The target is a DUF3006 domain-containing protein from Deinococcus.

Target sequence: MRDGQERWTVDGIEDGPQGRLARVERGDGLTFDVPLSVLPPGTREGDLLAVQEGPDGVTLHLLPAETHARRVAAQRELDALNGAAPDTEGEITL

Starting nanobody, numbered sequentially along the chain: QVQLVESGGGLVQAGGSLRLSCAASGSITRILAMGWYRQAPGKERELVAAIVASGRTTYADSVKGRFTISRDNAKNTVYLQMNSLKPEDTAVYYCNFFQLSRGPGSPGIETYWGKGTPVTVSS

Predicted starting complex, target first:
């Protein structure tokens, strides 16, 4: 698991009159919108981003392994709340 | 507290070139991205070019191959080199900076816009 301090979550991506915007959530729950072009190529809803400060400013990196791990954990929690219905349709994530 | 000052606009004939500059004054150290937008009369403001802290650039399709965005990190200045200009490029050009904010109650991002520099391309 990555040891970086700050992570942002991409809560959503939507079309706006001046292009696509991403809503980003910090670890403290604050949200803000940025143009999708600010984020790494290939960023999608639900992705986690590592935030790294450097001499040229702030860079963002996708965290695909951590994103996947969080999606799996969230699905397990949802399944537990549903009480493991006796007849589950075969498939997993919804 | 941060002010953006554009320069380099003006009147130019089709086929000509202009170089726009945008310098930030004030405290700006946590830049995520800088860019240029433009707005023609009666139209929505549109992205022209952007550059992020890593140096990755993005261009509108209508300007690819003709415009180049670049950055002088030491001066917090962003440039737009505009070559092979066309009458359709006529607009007010705005520079734009995004940085991480600090302090309690901040939304996490500060966005700054310049006042704009007019560019007119005559045929």
């Amino acid at each position: 698991m990555r040891d970086g301090q700050e992570r942002w979550t991409v809560d959503g991506i939507e079309d706006g009159p001046q292009g696509r915007l991403a809503r980003v959530e910090r670890g403290d729950g604050l949200t803000f919108d940025v143009p999708l072009s600010v984020l790494p190529p290939g960023t999608r809803e639900g992705d986690l981003l590592a935030v790294q400060e450097g001499p040229d400013g702030v860079t963002l990196h996708l965290l695909p392994a951590e994103t996947h791990a969080r999606r799996v954990a969230a699905q397990r929690e949802l399944d537990a709340l549903n009480g493991a219905a006796p007849d589950t349709e075969g498939e997993i994530t919804l | 507290q941060v002010q953006l000052v554009e320069s380099g606009g003006g009147l130019v004939q089709a086929g000509g070139s202009l170089r726009l500059s945008c310098a930030a004054s004030g405290s700006i150290t946590r830049i995520l991205a800088m860019g240029w937008y433009r707005q023609a009369p009666g139209k929505e403001r549109e992205l022209v070019a952007a550059i992020v802290a890593s140096g990755r650039t993005t261009y509108a399709d209508s300007v690819k191959g003709r415009f180049t965005i670049s950055r002088d990190n030491a001066k917090n200045t962003v440039y737009l080199q505009m070559n092979s200009l066309k009458p359709e490029d006529t607009a007010v050009y705005y520079c734009n900076f995004f940085q991480l904010s600090r302090g309690p109650g901040s939304p996490g991002i500060e966005t700054y816009w310049g006042k704009g520099t007019p560019v007119t391309v005559s045929s």

All structures and binding outcomes here are computed predictions, not measurements.

The first mutant, I31->R/P107->S, scores level with the starting design, which remains the incumbent. Position 31 in CDR1 keeps its backbone-to-backbone hydrogen bond with target V58, a bond that needs no particular side chain. Position 107 in CDR3 only grazes the target around F32, as proline or serine. Binder R71 loses its hydrogen bond to the target D56 backbone, at no evident net cost.

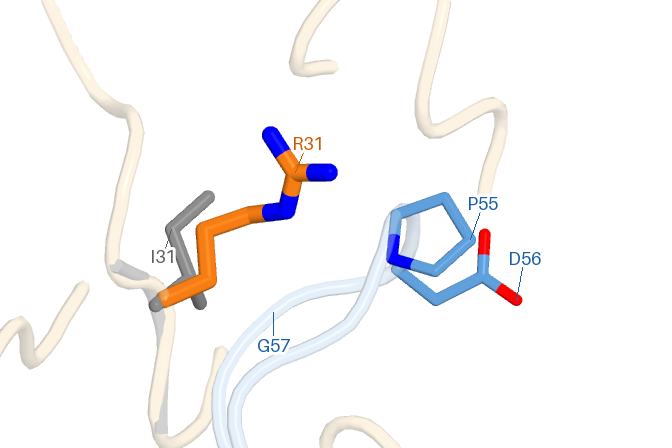
I31->R beside target P55, D56 and G57, with the old side chain gray, the new one orange and target residues blue. Each close-up shows one of several predicted models, with close polar atoms joined by dashes; some don't hold up in repeat predictions, and the text doesn't count them.

S54->R, in CDR2, scores below the incumbent. The serine brushes target T59, while the arginine rests against it. The added contact brings no benefit, perhaps because a long, charged side chain is costly to confine here.

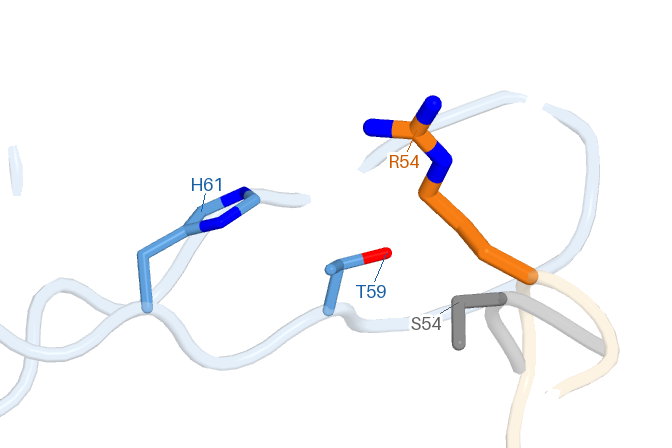
S54->R with target T59 and H61.

With R30->Y in CDR1, predicted binding is weaker. The arginine forms a salt bridge with target E53; the tyrosine lies against target E53 and V58 but has no charge to offer. Binder R102 picks up salt bridges with target E6 and E53, which apparently do not make up for the loss.

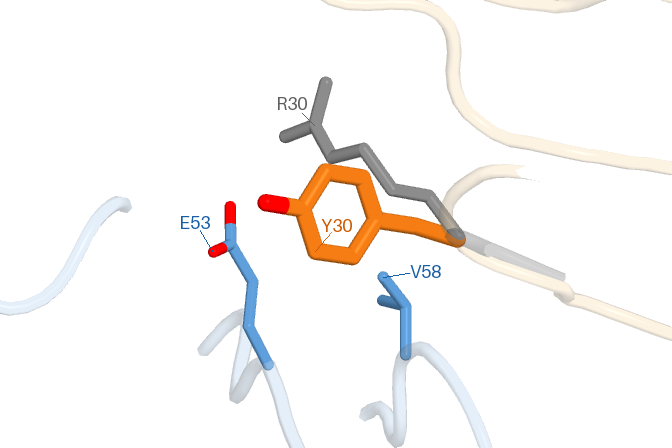
R30->Y with target E53 and V58.

V52->P/I109->L underperforms badly in silico. In CDR2, V52 sits against target V38, whereas proline only skims target S37 and V38, and binder R56 loses its hydrogen bonds to the target backbone at S37 and L39. In CDR3, L109 retains target F32 but lets go of V34. Either swap could be responsible.

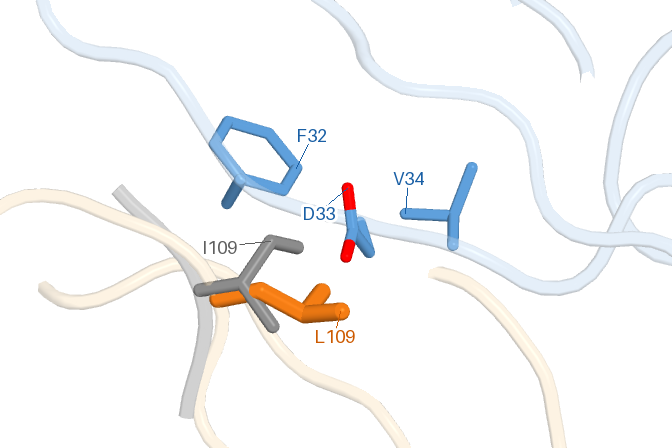
I109->L with target F32, D33 and V34.

A50->P, in CDR2, scores above the incumbent and replaces it. The alanine lightly touches target S37, and the proline adds only a faint touch on V38. Elsewhere, binder framework residue L47 gains contact with target P35, while binder L32 leaves target W8. The benefit may be indirect, with the rigid ring settling nearby binder residues against the target.

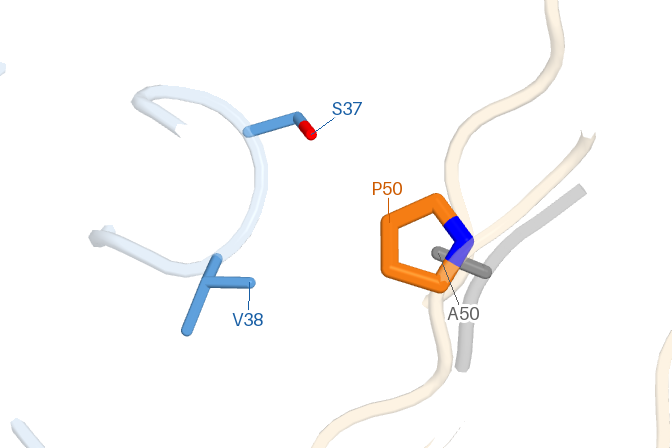
A50->P with target S37 and V38.

On this P50 background, R56->V in CDR2 weakens predicted binding. The arginine hydrogen-bonds to the backbone of target S37, V38 and L39 and leans on P41. Valine holds no lasting contact, and binder T58 also comes off target S37. Arginine probably suits this spot because it can reach and donate to backbone carbonyls at the end of a short helix, which a valine side chain cannot.

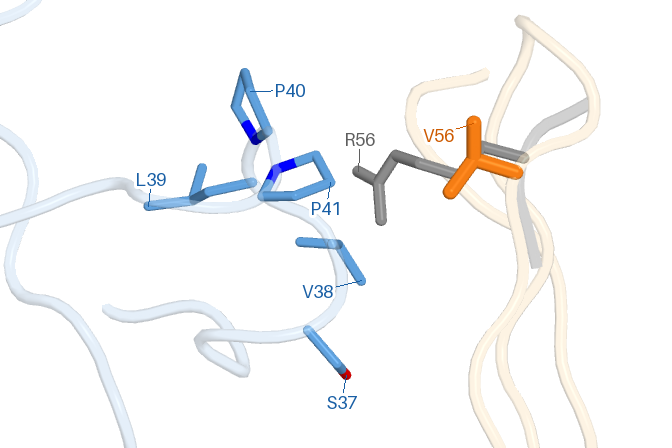
R56->V with the target stretch from S37 to P41.

V52->I scores below the incumbent. Both side chains sit against target V38, so the contacts do not explain the drop. The extra methylene may be more than the space comfortably holds.

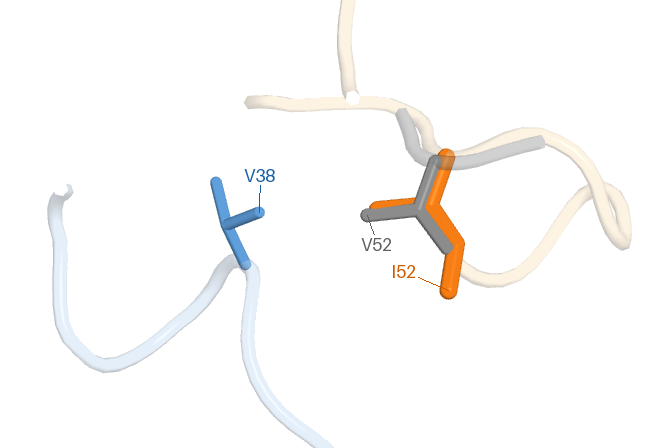
V52->I with target V38.

For V52->A, predicted binding is much weaker. Alanine no longer holds target V38, binder R56 loses its bonds to the target S37 and V38 backbone, and binder L47 leaves target P35. New contacts from binder F98 to target V38 and from binder I109 to target V34 do not compensate. Taken with the isoleucine result, this suggests that valine is the size that fits, and that it helps position R56.

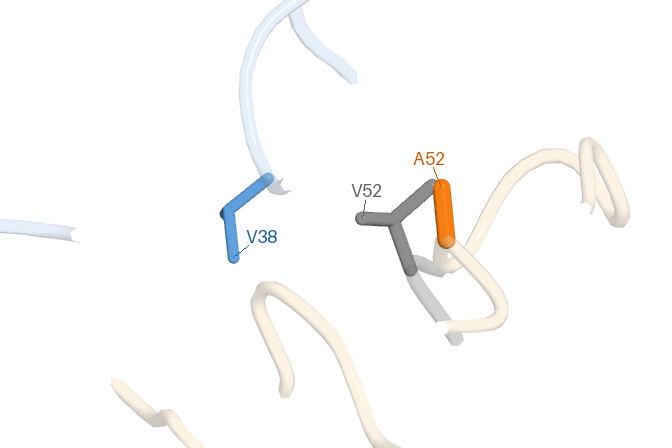
V52->A with target V38.

The CDR3 mutant L100->S/S106->A outperforms the incumbent in silico, and both swaps are carried forward alongside P50. S100 keeps the leucine's contact with target W8 but gives up V58, while position 106 grazes target L30 as before. Binder L32 also leaves target V58, and binder R30 now lies against target E53 and V58 and adds a salt bridge with target E6. A smaller residue at 100 may make room for R30, but neither swap is tested alone.

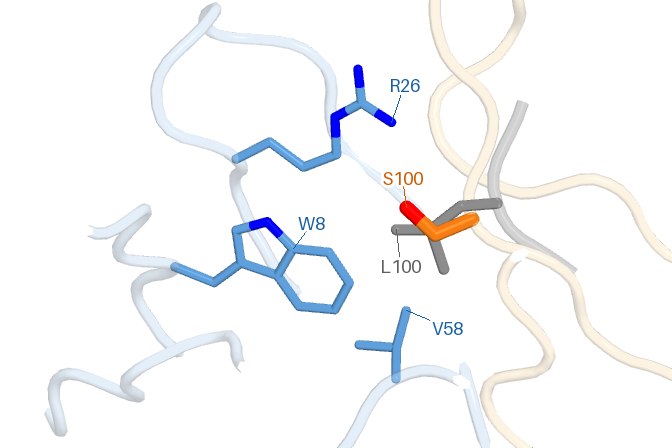
L100->S with target W8, R26 and V58.

L32->D/S100->T scores far below the new incumbent. The mutant cannot be placed reliably on the target, so its contacts are unknown. In the incumbent, L32 of CDR1 nestles among target W8, V38 and L60, and binder S100 touches W8. Burying a carboxylate in that hydrophobic patch is a likely cause, though the threonine may contribute.

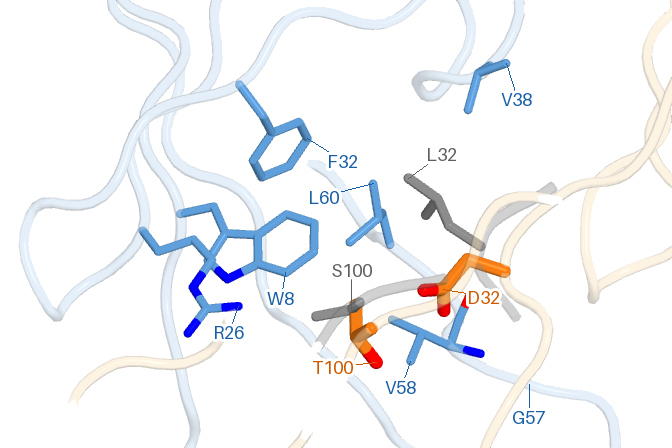
L32->D/S100->T laid onto the earlier design's pose, with target residues including W8, V38, V58 and L60.

G108->I, in CDR3, makes predicted binding much weaker. The glycine backbone hydrogen-bonds to target R26, which the isoleucine hardly reaches. Binder S101 also loses its backbone bond to R26 and binder S100 leaves target W8, although binder P107 comes to rest on R26. Glycine probably permits a loop shape that a bulky, beta-branched residue resists.

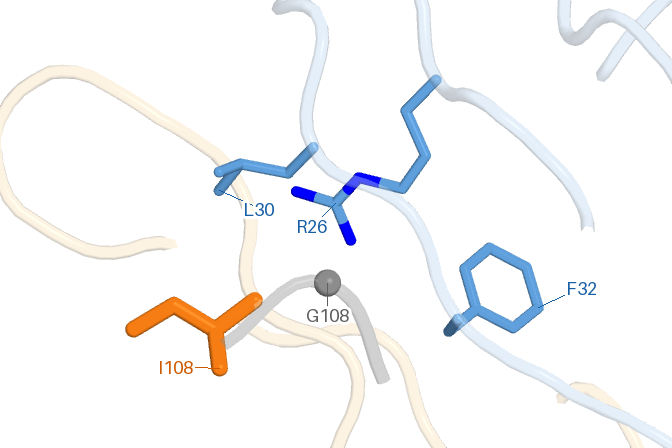
G108->I with target R26, L30 and F32.

S54->Y underperforms by a wide margin in silico. Like arginine earlier, tyrosine turns a glancing touch on target T59 into a fuller contact, which does not itself explain the loss. That two chemically different large residues both score below serine suggests the position prefers a small one.

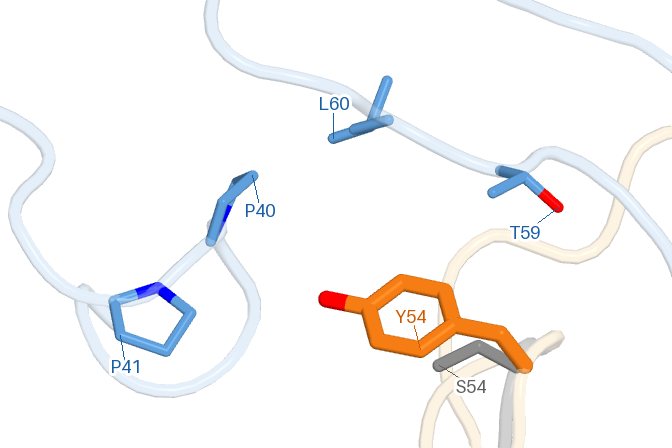
S54->Y with target P40, P41, T59 and L60.

R56->G/G108->D scores far below the incumbent. Glycine at 56 gives up the bonds to the target S37, V38 and L39 backbone, along with the contact on P41. Aspartate at 108 lies against target F32, and the backbone bond to target R26 is gone. Binder P50 gains target S37, while binder L32 loses target W8. Two sets of hydrogen bonds go at once, so their shares of the loss cannot be separated.

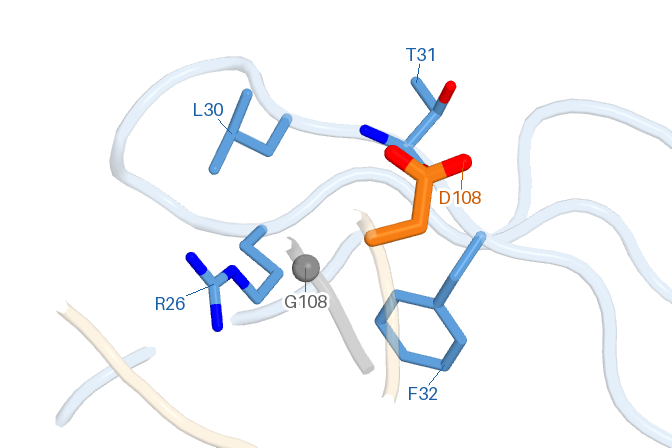
G108->D with target R26, L30, T31 and F32.

With P50->K, predicted binding is far weaker. Lysine presses on target S37 and V38, which the proline only brushes. Binder L32 shifts from target V38 to V58 and binder I109 gains target V34, but framework residues E44 and L47 of the binder lose target P17 and P35, respectively. The long, charged side chain may crowd the target helix and push the framework away.

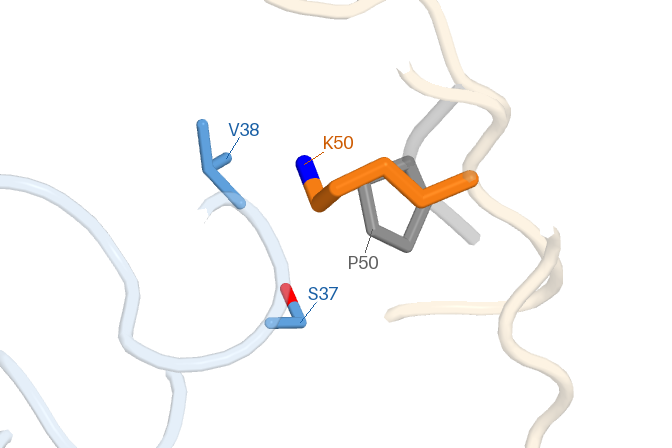
P50->K with target S37 and V38.

F98->Y, in CDR3, scores on a par with the incumbent and is not kept. Either ring lies against target V34 and P35, and the added hydroxyl appears to be tolerated without adding anything.

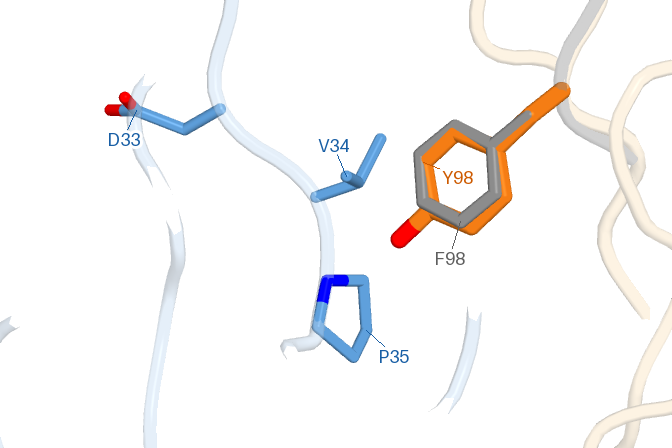
F98->Y with target D33, V34 and P35.

R56->F/I109->F heavily underperforms in silico. F56 keeps the contact with target P41, but its ring cannot make the arginine's hydrogen bonds. F109 extends from target F32 to W8 and V34, while binder F98 loses V34. Binder T58 leaves target S37, and binder P50 gains target V38. The missing hydrogen bonds are a plausible cause, in line with the other swaps at 56, and the effect of F109 alone remains unknown.

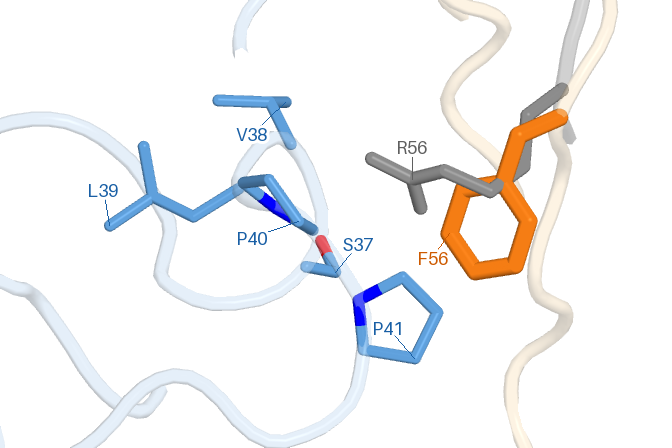
R56->F with the target stretch from S37 to P41.

The best design overall is A50->P/L100->S/S106->A, which scores above the start and has a confidently predicted interface.

Final sequence: QVQLVESGGGLVQAGGSLRLSCAASGSITRILAMGWYRQAPGKERELVAPIVASGRTTYADSVKGRFTISRDNAKNTVYLQMNSLKPEDTAVYYCNFFQSSRGPGAPGIETYWGKGTPVTVSS

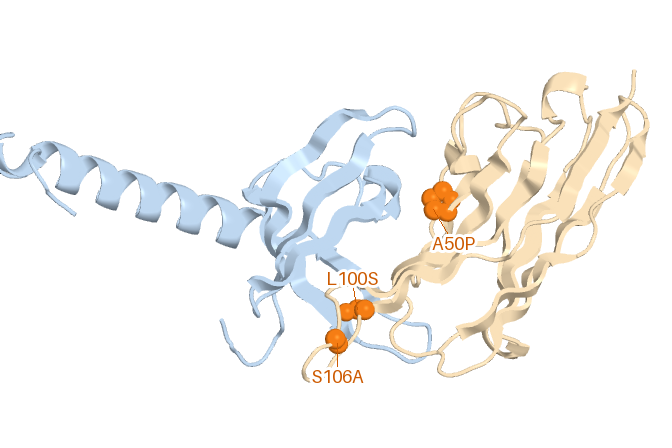
The whole final complex, with the target pale blue, the binder pale orange and the side chains of A50->P/L100->S/S106->A as orange spheres.

The predictions favor a binder that covers this target's hydrophobic residues with closely fitted side chains: L32 against target W8, V38 and L60, a valine at 52 against target V38, either F or Y at 98 over target V34 and P35, and I109 on target F32. Proline is preferred at binder position 50, as is the pair of small residues S100 and A106 in CDR3.

Around those contacts, they favor specific polar partners. Binder R30 pairs with target E6 and E53, and binder R56 bonds to the target backbone from S37 to L39. Glycine at 108 appears to let the CDR3 backbone engage target R26. Binder position 31 holds target V58 through its backbone and seems less particular about its side chain.

The predictions disfavor large residues at binder position 54, lysine at 50, a larger or smaller residue at 52, and replacing R30, R56 or G108. A negative charge at 32 is probably best avoided too. Extra contact alone is a poor guide here, since several mutants touch the target more at the swapped position and still have weaker predicted binding.